Substitutions in a nanobody against a YgiT-type zinc finger protein

The target is a bacterial YgiT-type zinc finger protein, possibly a single domain of it, with this sequence: MPKKTKSSKPAACGSCGGTDLVRRITTYPVMLTGDLEGRQIDVGRVALHQCRACGHMMPTPAGQAKVDRLVERGIELFRDLGGPRPPAGA

The starting nanobody, numbered sequentially like the target, is: QVQLQESGGGLVQPGGSLRLSCAASGDVSRLYATGWYRQSPGKQRELVATITTEGMKLHVYSVKGRFTISRENAKNAWYLQMNSLKPEDTGVYYCHALSYSGAHSWGQGTQVTVSS

Predicted complex (target, then binder):
Amino acid sequence: MPKKTKSSKPAACGSCGGTDLVRRITTYPVMLTGDLEGRQIDVGRVALHQCRACGHMMPTPAGQAKVDRLVERGIELFRDLGGPRPPAGA
Amino acid sequence: QVQLQESGGGLVQPGGSLRLSCAASGDVSRLYATGWYRQSPGKQRELVATITTEGMKLHVYSVKGRFTISRENAKNAWYLQMNSLKPEDTGVYYCHALSYSGAHSWGQGTQVTVSS
């Protein structure tokens, strides 16, 4: 009986196929592309499974929802903060 | 109104470290994004790193692994730990805050000079 809980564990690493997976709560980095190339968003405290063999990170469903939401907000914020800015006291 | 004051800048040799601090005072209850910009000679002011109340960090890739932003909500303060400094990091560093209302606040700037 498949169990859908708050921390579903995959059977194997999606990148290398290894089975030595560890549950972690850690920073998940997202590198931006296109007009935001060269910028990165770090989403803190993401629940995920990490492969010990290759380091690949696989967020849990709840972790992925957090990542998706915060990356969307971070992209909007980068465009607001990264554009031309009025100088302080100009 | 929010007032911001930087500290911790200075002269350092390549490979060295500095820790910048920003203290906020005034109406600090609504600060959403808090961070650091820098301006090198002859360049526009650019975002270096920012951290939000949710703990999301935004930064330029050129400082990845070398600079770490952190925030102390209880003290209304945020920090930029700068390691492995390079001459290219030389510039004036400004602390910055964005409120939930969309208002921006800026510090007066602190000089960071990386030179032998």

All structures and binding effects here are inferred by computation, and none is an experimental observation.

The first variant, E54→Q/K57→R, is inferior to the starting design by the score. In the binder's CDR2, E54 forms a salt bridge with target R73 and rests against L70, while K57 makes a backbone hydrogen bond with target D42. Glutamine removes the negative charge, whereas arginine keeps the positive one. The variant has no reliable pose, so its new contacts are unknown.

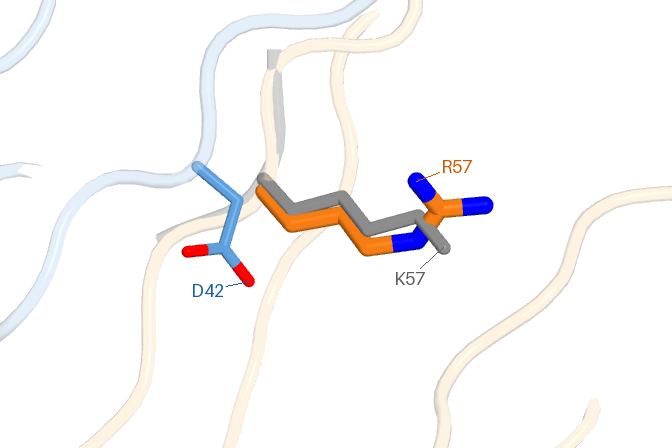
K57→R beside target D42, with the old side chain in gray, the new one in orange and the target in blue. In every panel, a dashed line is a polar contact in that particular model; the discussion ignores those that don't recur across predictions.

With Y32→V/L58→V, predicted affinity is much lower. Y32, in CDR1, lies against target R73 and hydrogen-bonds to it, and L58, in CDR2, meets a hydrophobic patch formed by target I41, L77 and F78. Valine may be too short for either job, but no dependable structure emerges to tell us.

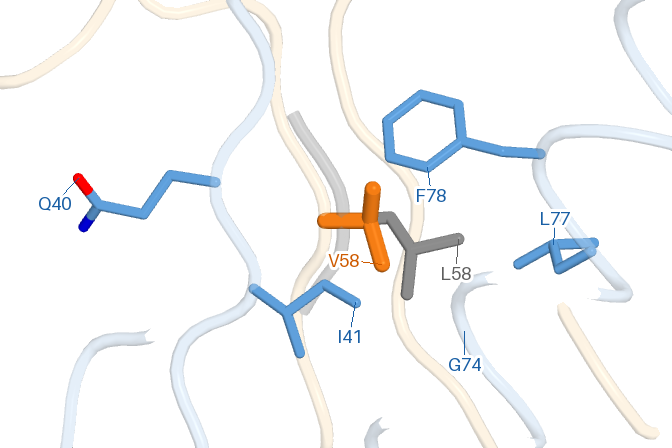
L58→V with target Q40, I41, G74, L77 and F78.

E54→Q alone is computed to be unfavorable. Again the placement of the binder is uncertain. Because glutamine is nearly the same size as glutamate, the likely cost is the loss of the charge that pairs with target R73.

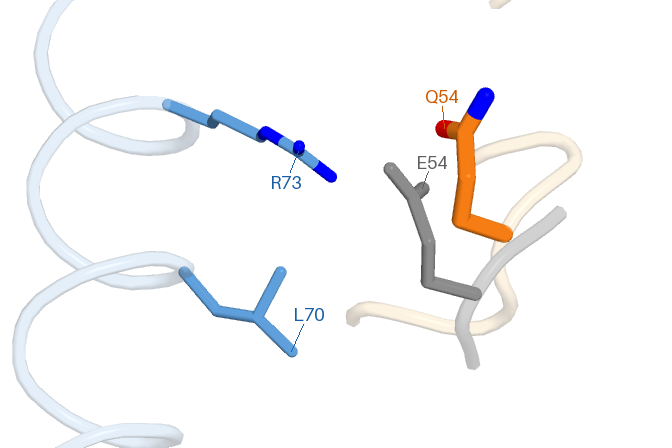
E54→Q with target L70 and R73.

T52→S/H96→W is far inferior by the score. Binder T52 in CDR2 only grazes target L77, and H96 in CDR3 only grazes target L81. A large indole may not fit at 96, but with two substitutions and no trustworthy pose, that remains a guess.

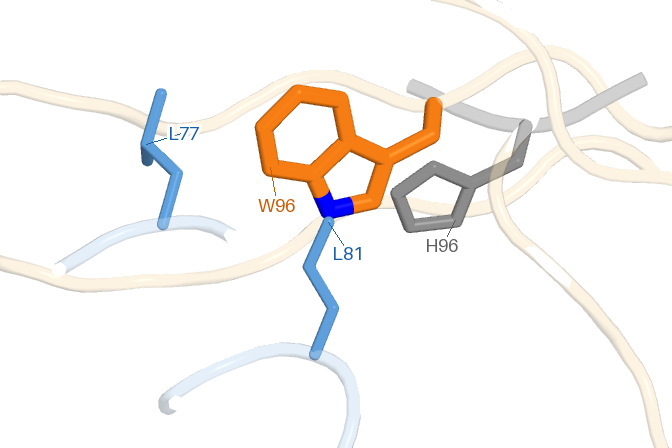
H96→W with target L77 and L81.

Predicted affinity is lower for L58→F, and the complex cannot be modelled with confidence. Phenylalanine is hydrophobic like leucine, so the result suggests that shape also matters among target I41, L77 and F78. A rigid ring may fit there less well than a branched chain.

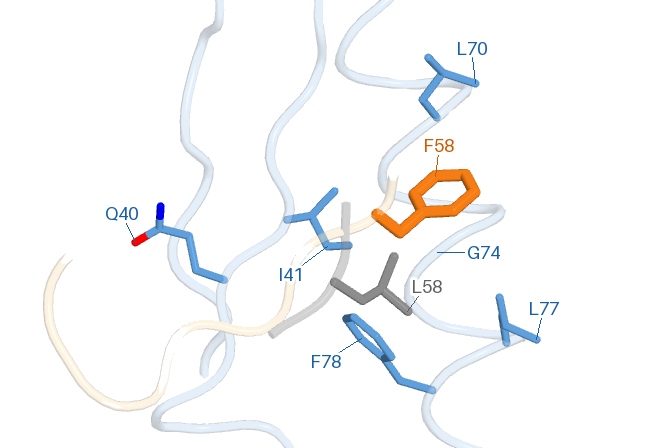
L58→F with target Q40, I41, L70, G74, L77 and F78.

M56→L/S99→D is about level with the starting design by the score. In CDR2, M56 touches target I41, L70 and G74. Leucine keeps I41 and exchanges the other two for V43, while binder E54 loses contact with target L70. Position 99 in CDR3 has no lasting contact before or after. The starting design remains the running best.

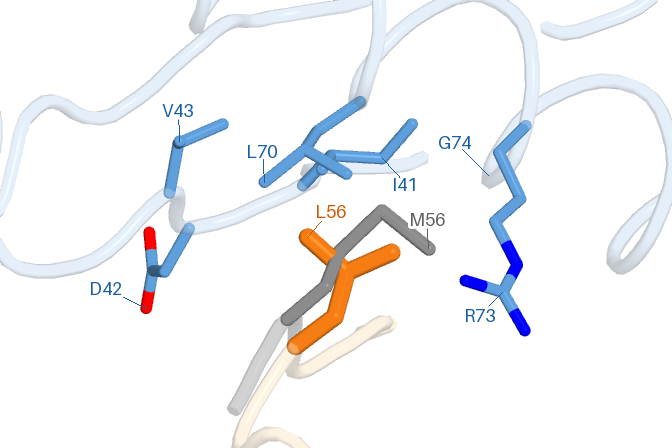
M56→L with target I41, D42, V43, L70, R73 and G74.

The CDR1 pair Y32→F/A33→F is computed to be strongly unfavorable. It removes the hydroxyl from Y32, the hydrogen-bond partner of target R73, and puts a ring where the small A33 sits against target L77. Either lost bonding or crowding could be responsible, and the pose is too uncertain to distinguish them.

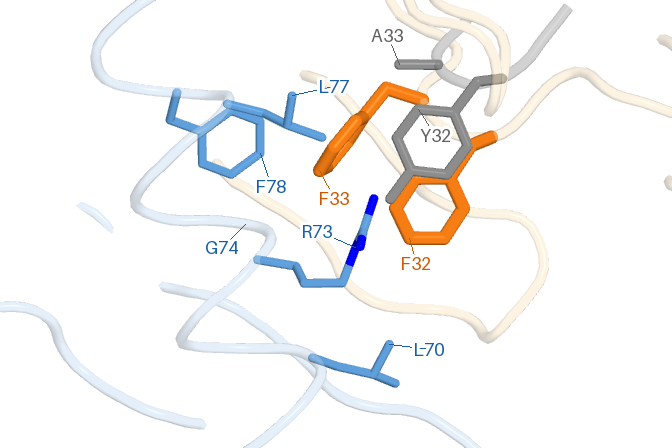
Y32→F/A33→F with target L70, R73, G74, L77 and F78.

For M56→L/H59→L, predicted affinity is higher, and this variant becomes the running best. L56 now touches target I41, V43 and L70, although binder E54 again loses L70. At CDR2 position 59, leucine keeps the backbone hydrogen bond with target Q40 but gives up histidine's packing on Q40 and its hydrogen bond to D42. Since M56→L made little difference alongside S99→D, H59→L may contribute, but neither is tested alone and the contacts do not explain the gain.

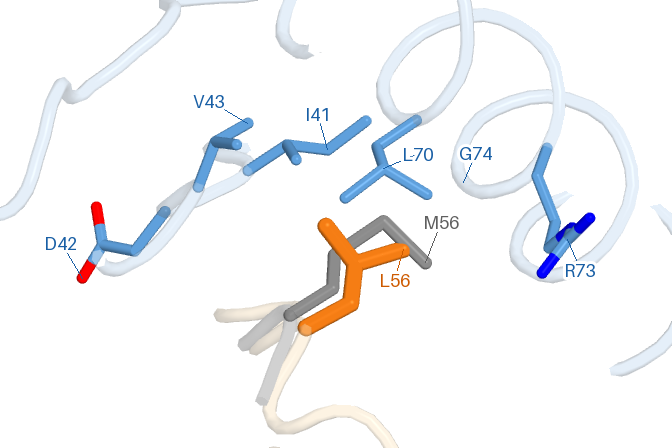
M56→L with target I41, D42, V43, L70, R73 and G74.

G55→D is far superior by the score and is carried forward. Glycine at this CDR2 position only brushes target D42. Aspartate forms salt bridges with target R45 and K66, lies against G44 and R45, and makes a backbone hydrogen bond with G44. A carboxylate between two basic residues, held by a backbone bond, plausibly accounts for the gain. The surroundings adjust too: binder Q44, L47 and L56 gain target P84, L81 and R73 respectively, while binder A33, T50 and L56 lose target L77, L81 and I41.

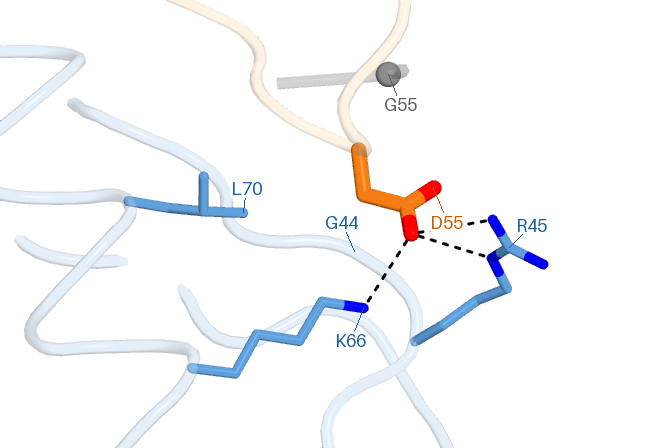
G55→D with target G44, R45, K66 and L70.

Y32→W/H96→I has much lower predicted affinity than the new running best. W32 covers target R73 and L77 but lacks tyrosine's hydrogen bond to R73, and I96, like histidine, scarcely reaches target L81. Binder A33, Y37 and D55 all gain packing, so more contact need not mean a better design. The missing hydrogen bond is one possible cause, though the two substitutions cannot be separated.

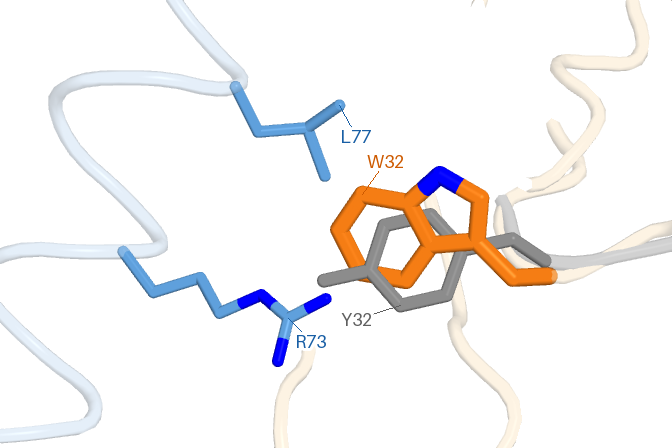
Y32→W with target R73 and L77.

Y32→I/D55→G is also computed to be strongly unfavorable. I32 makes no persistent contact in place of tyrosine's hold on target R73. G55 gives up both salt bridges and the bond to target G44, and the packing lost when aspartate arrived returns. Reversing that large gain probably explains much of the drop, leaving the share of I32 unclear.

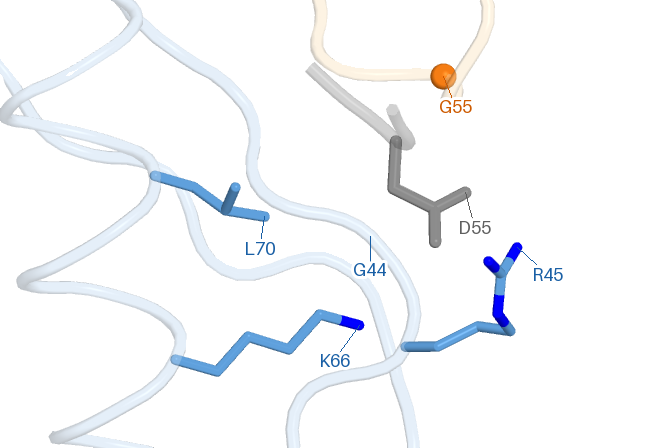
D55→G with target G44, R45, K66 and L70.

Predicted affinity is essentially unchanged by R30→S, which is not kept. Neither side chain at this CDR1 position engages the target steadily. Elsewhere, binder T50 gains target L81 and binder L58 loses target I41, with no evident net effect.

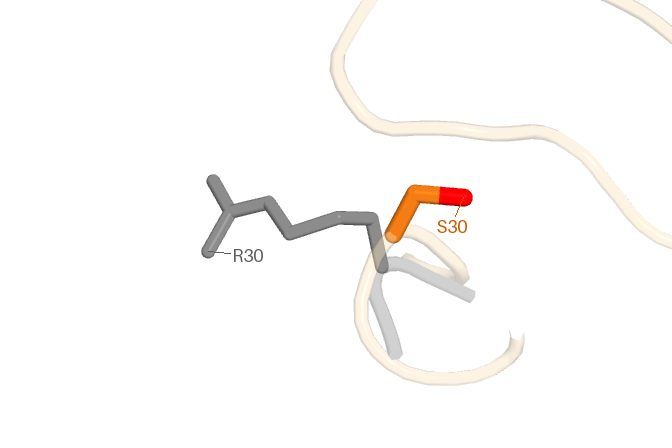
R30→S, with no target residue near enough to be drawn.

D55→V/L58→N is inferior by the score, and the binder shifts on the target. V55 makes only glancing contact with target R45 and cannot form salt bridges. The polar N58 leaves target I41, G74, L77 and F78, and its backbone takes over the hydrogen bond to G44. Binder L56 moves from target L70 and R73 to R45. The new arrangement apparently fails to make up for the lost charge pairing and hydrophobic packing.

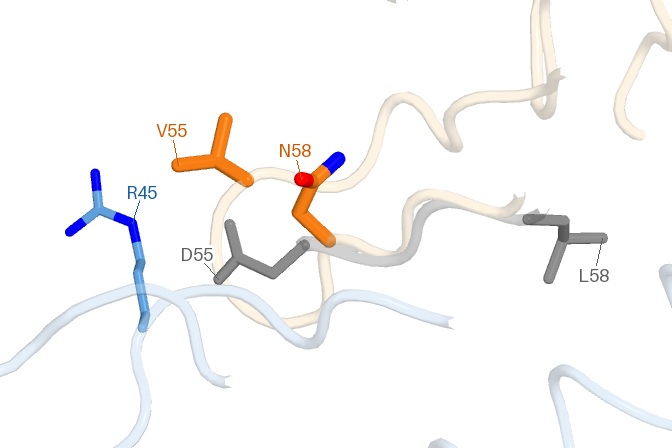
D55→V/L58→N near target R45, with the old binder laid onto the new pose.

D55→G/L56→V gives much lower predicted affinity. G55 has no stable contact with the target, and the shorter V56 keeps only L70 of leucine's target partners L70, R73 and G74. Losing aspartate could be enough to explain this, so the variant says little about valine itself.

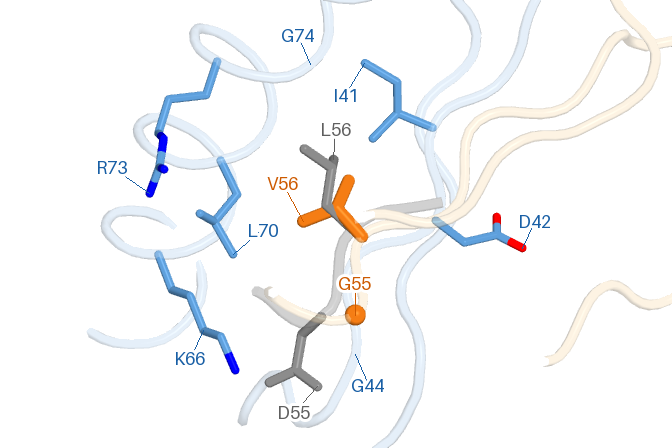
D55→G/L56→V with target I41, D42, G44, K66, L70, R73 and G74.

The conservative substitution D55→E is computed to be unfavorable. Glutamate retains the backbone bond to target G44 and still leans on R45, but both salt bridges, to R45 and K66, disappear. The charge is the same, so the extra methylene probably carries the carboxylate out of position.

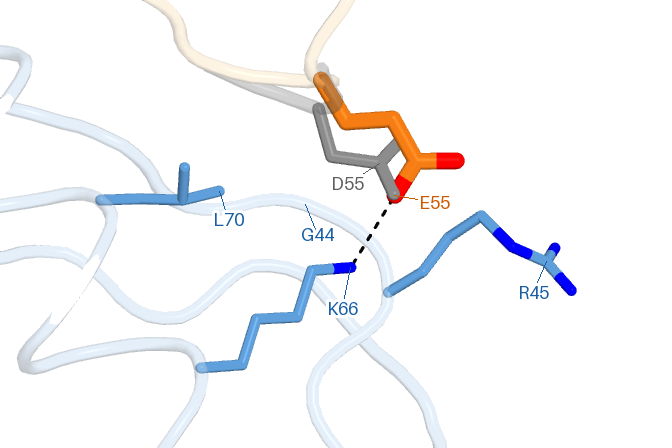
D55→E with target G44, R45, K66 and L70.

T34→V/T52→K is superior by the score and becomes the running best. Position 34 in CDR1 has no regular target contact either way, and K52, like threonine, only skims target L77. The changes lie elsewhere: binder A33, T50 and D55 gain packing on target L77, L81 and K66, while binder Q44, L47 and L58 lose target P84, G82 and G74. The benefit may be indirect, and it cannot be assigned to either substitution.

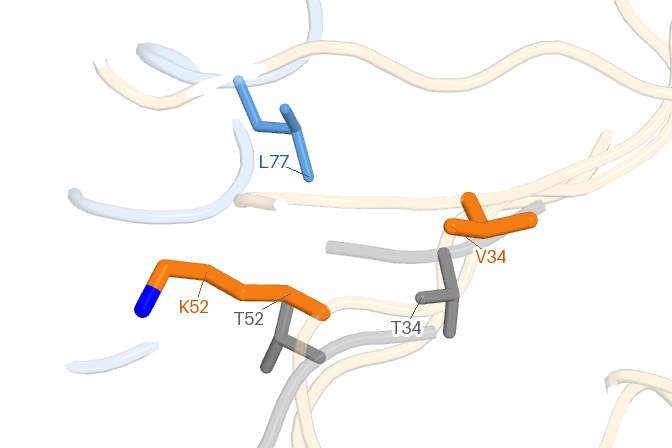
T34→V/T52→K with target L77.

Y32→F/L58→Y is computed to be highly unfavorable. In the running best, Y32 now rests on target L77, and phenylalanine does the same. Y58 keeps target F78 but exchanges I41 and L77 for packing and a hydrogen bond with R39. Binder A33, L47 and D55 also lose packing on target L77, F78 and R45. A poorly fitting ring at 58 would agree with the L58→F result, although F32 may contribute.

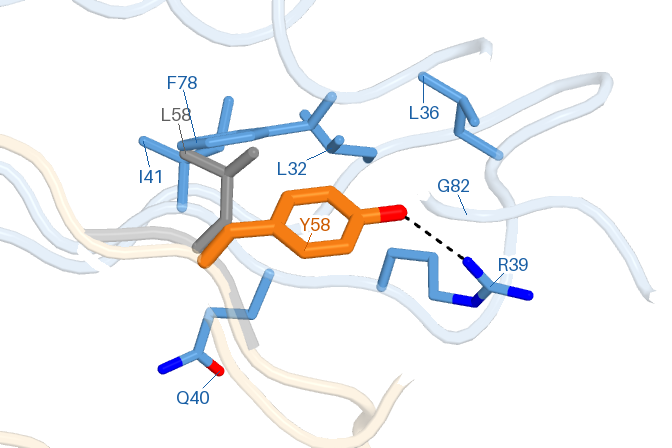
L58→Y with target L32, L36, R39, Q40, I41, F78 and G82.

With D55→G/L56→M, predicted affinity is far lower and no convincing pose is found. Both positions return to their starting residues, removing the aspartate that pairs with target R45 and K66 and replacing the leucine against L70, R73 and G74. The missing aspartate is the likelier cause, given its large effect alone.

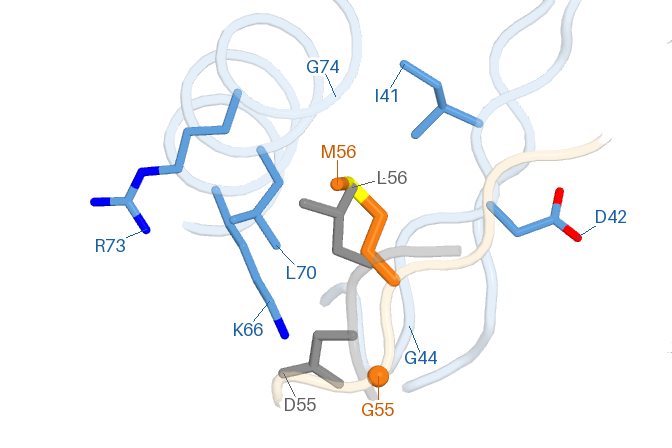
D55→G/L56→M with target I41, D42, G44, K66, L70, R73 and G74.

The best design overall carries T34→V/T52→K/G55→D/M56→L/H59→L. It is far superior to the start by the score, and its interface is predicted with confidence. Its sequence is: QVQLQESGGGLVQPGGSLRLSCAASGDVSRLYAVGWYRQSPGKQRELVATIKTEDLKLLVYSVKGRFTISRENAKNAWYLQMNSLKPEDTGVYYCHALSYSGAHSWGQGTQVTVSS

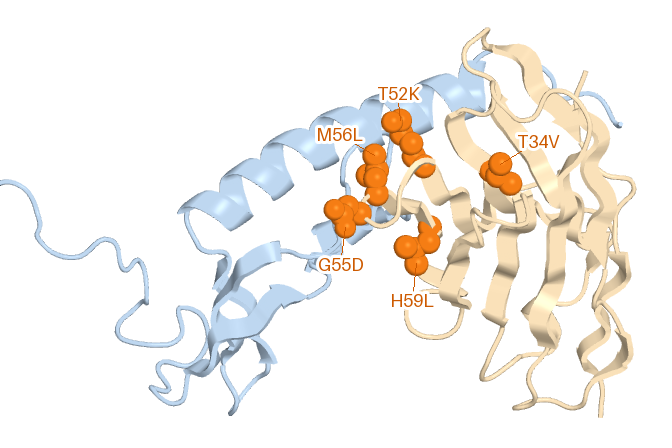
The final complex, with the target in pale blue, the binder in pale orange and the side chains that differ from the start as orange spheres.

For this target, the predictions favor an interface centered on CDR2. The clearest preference is for aspartate at binder position 55, paired with target R45 and K66; even glutamate is computed to be less suitable. They also favor an acid at 54, which pairs with target R73 at the start and R45 in the final model. Binder L56 lies on the target helix at L70, R73 and G74, and position 58 is best served by leucine against I41, L77 and F78. The backbones of binder K57, L59 and Y61 hydrogen-bond with target D42, Q40 and G38, while binder Y32, A33, L47 and T50 cover target L77, F78 and L81.

The predictions argue against removing either acid or placing a ring at 58. They also counsel caution with small or polar residues at 58, bulk at 33 or 96, and any replacement of Y32, although these were tried only alongside other substitutions.